# Minibinder swaps against exodeoxyribonuclease VII small subunit

The target is the exodeoxyribonuclease VII small subunit from Sulfurimonas.

Target sequence: MAKEKEGFTEETIDFESKLQNAKKILDTLMNPEITLSDSVKAYEQGMKELTQAQKILEEAEIKITQIKGE

Starting minibinder: SAERGRDELLALRYIIALLLMARNKRLSLEERRRRVRPDLEKAILYALLAGSEELLESAKRVVREDYNFSDEEIEEAVAIARRRRAEAAQ

Here is the predicted structure of the unmutated complex.
Amino acid sequence: MAKEKEGFTEETIDFESKLQNAKKILDTLMNPEITLSDSVKAYEQGMKELTQAQKILEEAEIKITQIKGE
Amino acid sequence: SAERGRDELLALRYIIALLLMARNKRLSLEERRRRVRPDLEKAILYALLAGSEELLESAKRVVREDYNFSDEEIEEAVAIARRRRAEAAQ
């Protein structure tokens, strides 16, 4: 299915969504009753969210560099 | 700003790393406290650079509750991070 138009506004919302997901995972990890196994699972998911957010920033930096290069 | 987003991302990475180490019961509390000092300082630094009081308080709460840091130890780490923030701003 074709999706909505791509744009910088959508990338900013996507980045903020990834950050919010990581913050929710942080709250889960702060639960003192969490087991080690659940902690590792939550850590892995949190790192995935942050890695995806990092990619959004890196792609935005590349686009800004290309615009300035003109 | 992309710089602010990067600082927030880094703060989150270090805070999450603090939480994972806190759960590593194979290490003594003393060993865990010693190992996380540099990561705590970075979590605070990037929270300050991002201007995020939420992340700053999260880092403090983690080490207070899961590592038994005293208020004095936390303020010491904050002071170190503030000096590094000042150096980064030139």

Every structure and effect reported here was computed by modelling the interface, and none was measured.

## R23->I

The first trial replaced R23, in the binder's first helix, with isoleucine. The starting design had no reliable placement on the target, so the arginine had no known partners. Predicted binding was essentially unchanged, and the placement remained uncertain.

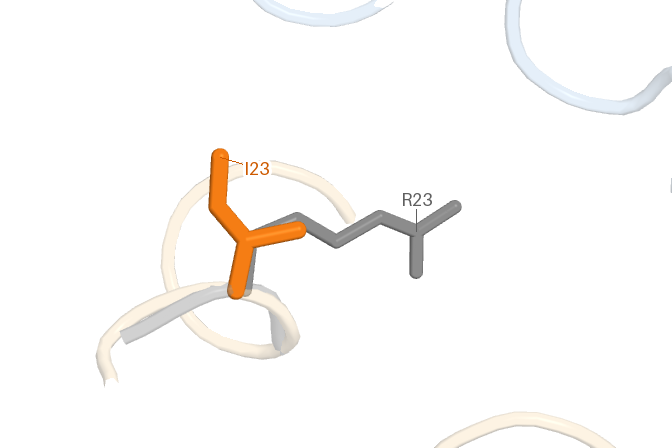
R23->I, with the old binder overlaid on the new pose, the old side chain gray and the new one orange; target residues, blue in these close-ups, are too distant to appear. Here and below, any dashes link polar atoms that lie close in one sampled model; only those that persist from model to model count as bonds in the text.

## R13->S/R23->E

Two first-helix arginines, neither with assignable contacts, became serine and glutamate. The pair came out behind in the prediction. With the binding mode still unresolved, the loss could not be traced to either swap.

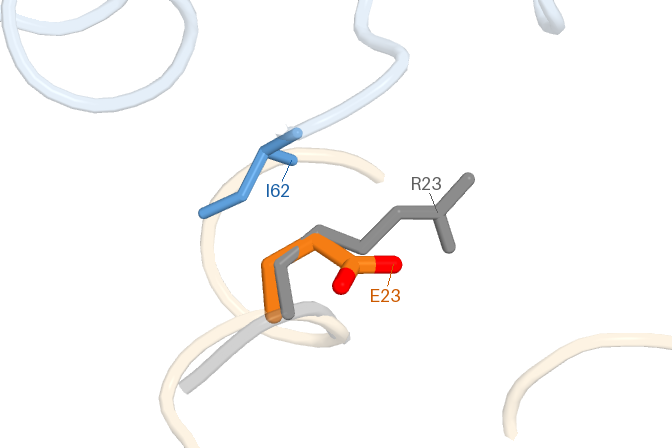
R23->E near target I62, with the old binder overlaid on the new pose.

## L12->F/I15->W

Aromatic rings replaced L12 and I15 of the first helix, whose partners were likewise unknown. Predicted binding was weaker. The added bulk may have been hard to accommodate, but there was no dependable pose to check this against.

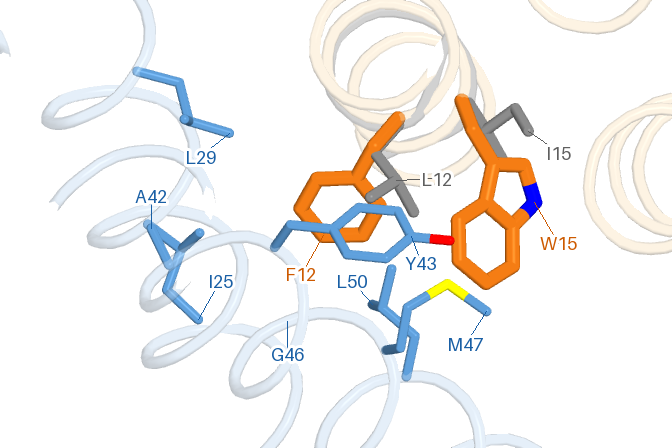
L12->F/I15->W among target I25, L29, Y43, M47 and L50, with the old binder overlaid on the new pose.

## R13->F

Binder R13, still without defined contacts, was swapped alone for phenylalanine. This was predicted to destabilize the complex. The model again failed to settle on a pose and offered no explanation.

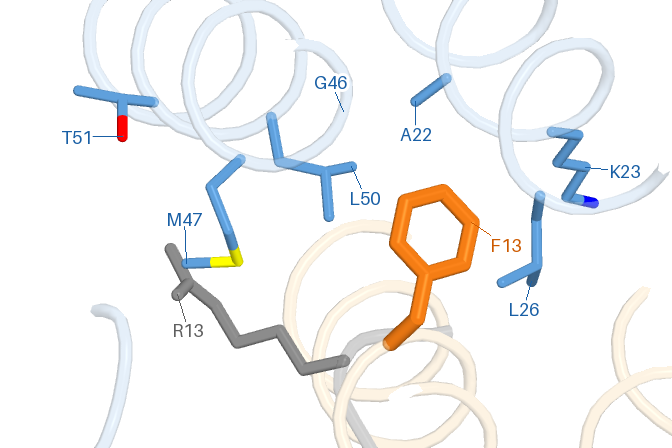
R13->F with target A22, K23, L26, M47 and L50.

## G5->S/I16->K

This trial put serine at G5 and a charged lysine at I16, two first-helix positions with no established partners. Predicted binding was reduced. No trustworthy contacts emerged, and the starting design remained the parent sequence.

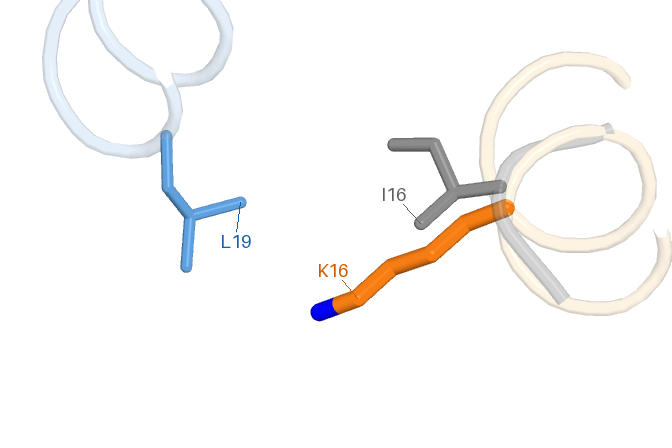
I16->K near target L19, with the old binder overlaid on the new pose.

## L19->A/D66->M

Binder L19 in the first helix was shortened to alanine, and D66 in the third became methionine. Neither had known contacts beforehand. Predicted binding was far stronger, and this design became the parent sequence.

The binder now had a credible pose, with A19 against target L29 and M66 against target M30. Alanine may have let the helices approach more closely, while methionine probably suited a nonpolar neighbor better than a charged aspartate did. The separate effects of the two swaps were not tested.

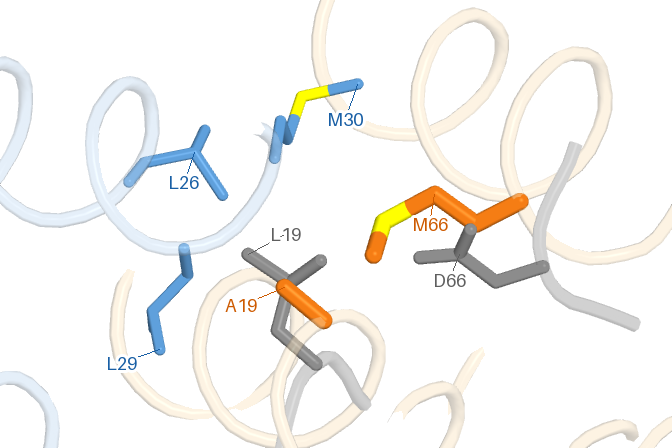
L19->A/D66->M with target L26, L29 and M30.

## R23->K

Binder R23 hydrogen-bonded to the backbone of target L29, M30 and N31, where a helix runs into a loop, and rested against target I34. With lysine in its place, predicted binding was improved, and the swap was carried forward.

K23 kept the bonds to L29 and N31, and binder L20 gained a contact with target V40. Backbone carbonyls exposed at the end of a helix are good partners for a positive side chain. The slimmer lysine may have served them while letting its neighbors sit closer.

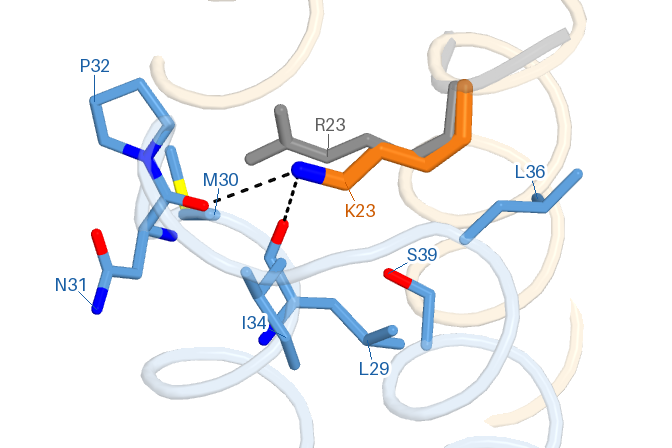
R23->K with target L29, M30, N31, I34 and S39.

## R37->M

R37, in the binder's second helix, made no lasting contact with the target. Swapping it for methionine left predicted binding about the same. M37 also stayed out of the interface, which likely explains the indifference, and the swap was not kept.

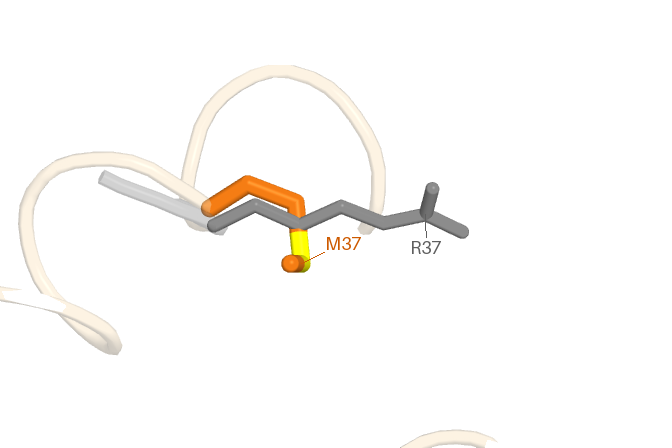
R37->M, with no target residue near enough to be shown.

## L12->V/E54->K

Binder L12 nestled among target L19, A22, K23 and L50, while E54 in the third helix formed a salt bridge with target K23. They became valine and lysine, respectively. The design came out far behind in the prediction.

V12 reached the same four residues and binder E8 picked up target L19, but K54 had no stable partner. Reversing the charge beside a target lysine is a plausible cause, although the shorter valine may have contributed too.

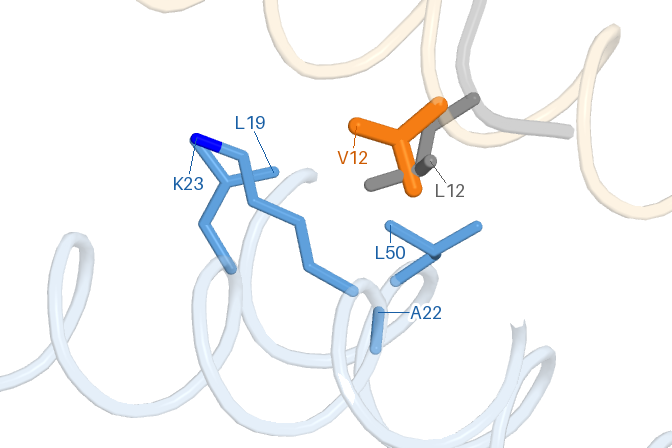
L12->V with target L19, A22, K23 and L50.

## K23->R/E30->G

Binder K23, bonded to the backbone of target L29 and N31, went back to arginine. E30, a second-helix residue with no persistent target contact, became glycine. Together they were predicted to destabilize the complex.

R23 added a bond to the backbone of target M30 and touched P32, I34 and S39, while G30 stayed clear of the target. The extra contacts brought no net gain, consistent with the earlier preference for lysine. Glycine may also have loosened the binder's helix.

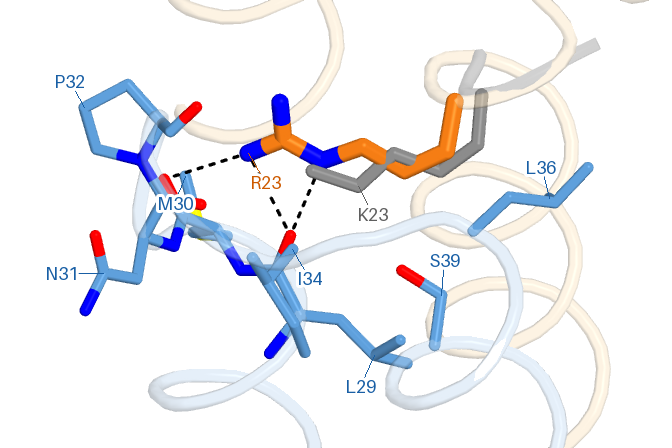
K23->R with target L29, M30, N31, P32, I34 and S39.

## L9->W

L9, early in the binder's first helix, lay against target F15, A53 and Q54. When it was enlarged to tryptophan, predicted binding was much weaker.

W9 hydrogen-bonded to the backbone of target L50 and touched L50 and Q54, but lost F15 and A53. Binder I16 gained target L26. The ring was probably too large for the space between the target helices, a cost the new hydrogen bond did not offset.

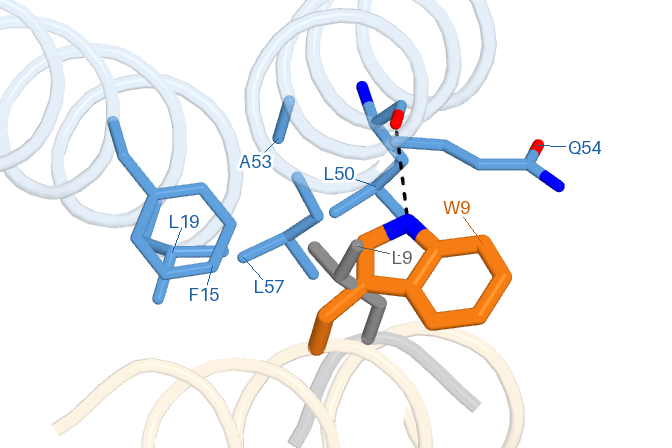
L9->W with target F15, L50, A53 and Q54.

## I15->G

This swap removed the side chain of binder I15, which leaned on target L26. Predicted binding was sharply reduced. G15 only grazed L26, although binder I16 now reached that residue and E8 reached target L19. The likely costs were lost hydrophobic packing and a flexible glycine in the middle of a helix.

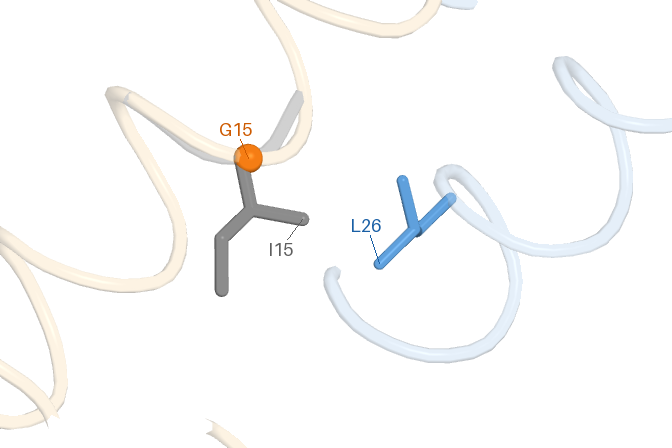
I15->G beside target L26.

## L20->A

Binder L20, in the first helix, covered target S39, V40 and Y43. Trimming it to alanine made little difference to predicted binding, and the parent sequence stayed as it was. A20 retained only Y43, while binder L9 gained target L50. The contacts with S39 and V40 appeared to be dispensable.

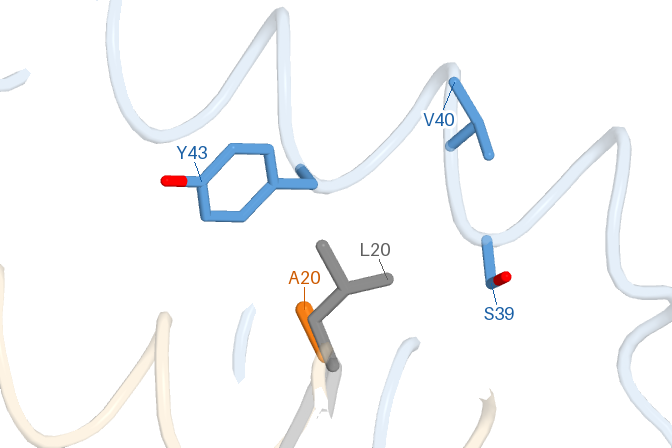
L20->A with target S39, V40 and Y43.

## M66->I

Binder M66, which rested on target M30, was swapped for isoleucine. The change was predicted to destabilize the complex severely. I66 still touched M30, so the contacts alone did not explain the drop. A stiff, branched side chain may fit this spot less well than flexible methionine.

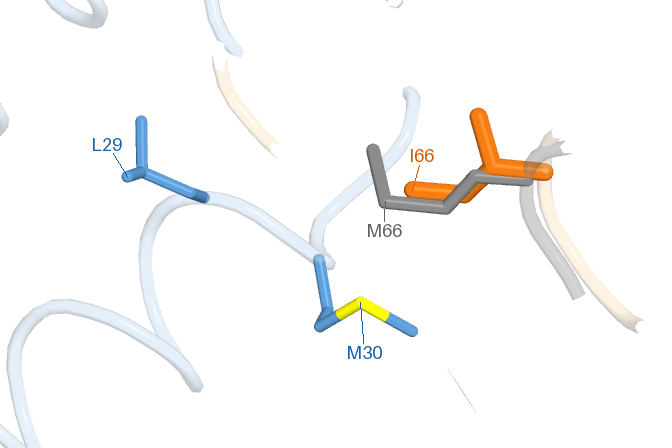
M66->I with target L29 and M30.

## L12->A

Binder L12 was cut back to alanine in its pocket of target L19, A22, K23 and L50. Predicted binding was far weaker. A12 reached only L50, and a new contact between binder L55 and target K23 did not compensate. This single swap suggested that the pocket needs a side chain large enough to fill it.

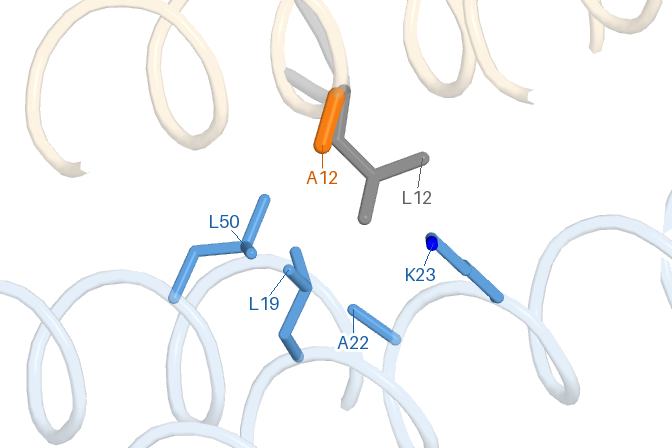
L12->A with target L19, A22, K23 and L50.

## A2->L/L12->G

Binder A2, next to target E61, became leucine, and L12 in the same pocket as above became glycine. The pair finished well behind the parent sequence in the prediction.

L2 still touched E61 and binder I16 gained target G46, but G12 merely brushed L50. Given the alanine result, the emptied pocket was the likelier cause, though the swap at position 2 was not tested alone.

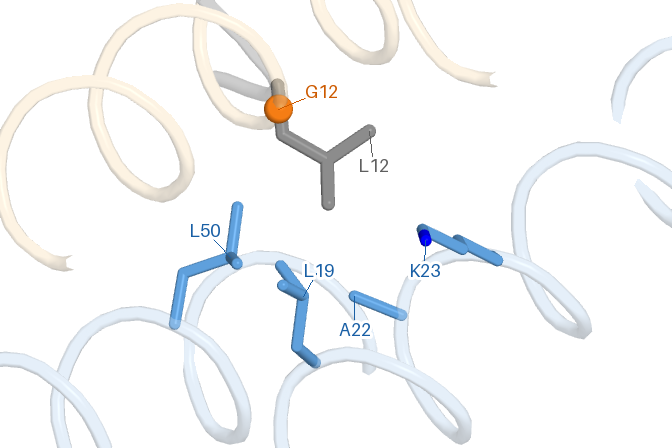
L12->G with target L19, A22, K23 and L50.

## K23->L

Leucine replaced binder K23, the hydrogen-bond donor to the backbone of target L29 and N31. Predicted binding was greatly reduced.

L23 touched target I34, but its side chain could form no hydrogen bonds. Binder R13 also lost target M47, and L20 lost S39 and V40, suggesting that the lysine helped seat the whole helix. Isoleucine had been neutral here in the first trial, but in a design with no settled pose to lose.

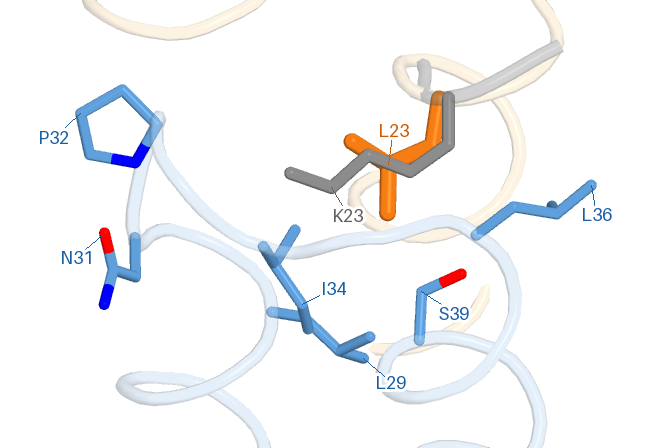
K23->L with target L29, N31, I34 and S39.

## L9->V

Binder L9, in contact with target F15, A53 and Q54, was shortened to valine. Predicted binding was stronger, and this became the new parent sequence.

V9 sat against target F15 and L50. Binder I16 gained target L26, and E8 gained target L19 while coming near the like-charged target E16. The I16 and E8 contacts had also appeared in unfavorable trials, so they could not explain the gain alone. Taken with the tryptophan result, a compact side chain seemed to fit best here.

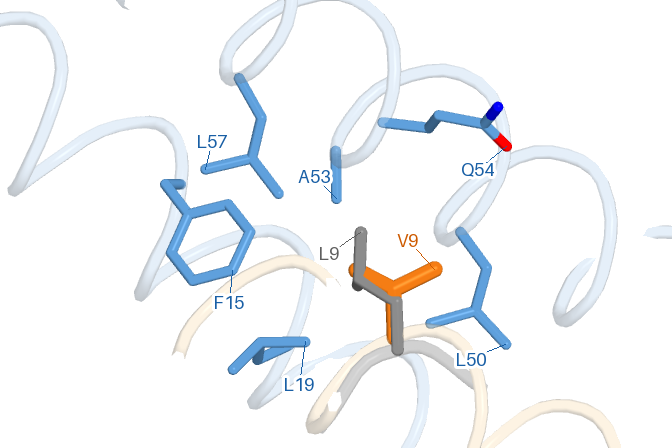
L9->V with target F15, L19, L50, A53 and Q54.

## L20->K

Binder L20, lying across target S39, V40 and Y43, was swapped for lysine. Predicted binding was about unchanged, and the swap was not adopted. K20 kept only Y43, while binder A2 lost target E61 and R13 lost target M47. Tolerance of both alanine and lysine suggested a partly exposed position at the rim of the interface.

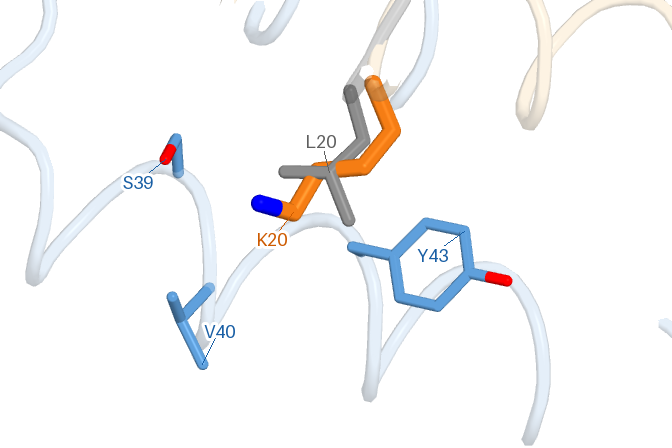
L20->K with target S39, V40 and Y43.

## The best design and what the target favors

The best design carried L9->V/L19->A/R23->K/D66->M. It came out far ahead of the start in the prediction and had a confidently modelled interface.

Final sequence: SAERGRDEVLALRYIIALALMAKNKRLSLEERRRRVRPDLEKAILYALLAGSEELLESAKRVVREMYNFSDEEIEEAVAIARRRRAEAAQ

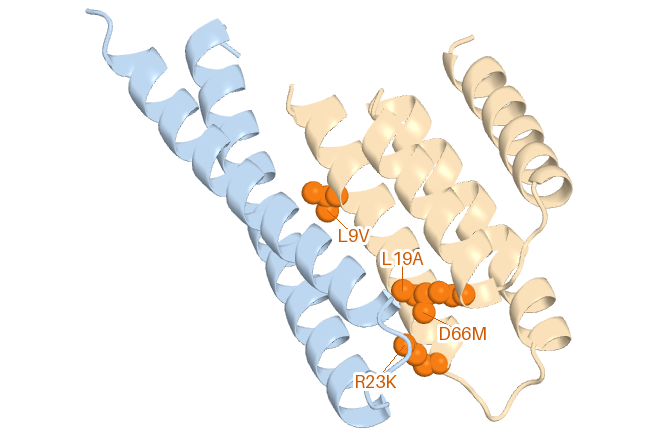
The final complex, with the target pale blue, the binder pale orange and the side chains that differ from the start as orange spheres.

The predictions favored a binder helix laid along the target's hydrophobic face, with side chains sized to each site. Position 9 preferred a compact valine against target F15 and L50. Position 12 did best with leucine among target L19, K23 and L50, and position 15 with isoleucine on target L26. A small alanine at 19 faced target L29, though it was only tested together with M66. Binder R13 and I16 extended the packing onto target M47 and its neighbors.

At the end of this face, lysine was the favored residue at binder position 23, bonding to the backbone of target L29 and N31. From the third helix, the predictions favored methionine at 66 on target M30. Binder E54, R61 and R6 formed salt bridges with target K23, D27 and E61, respectively, though none was tested in isolation. Binder positions 20 and 37 tolerated the swaps tried.

The predictions argued against tryptophan at 9, shrinking 12 or 15, leucine at 23, isoleucine at 66 and, less certainly, a positive charge at 54 facing target K23.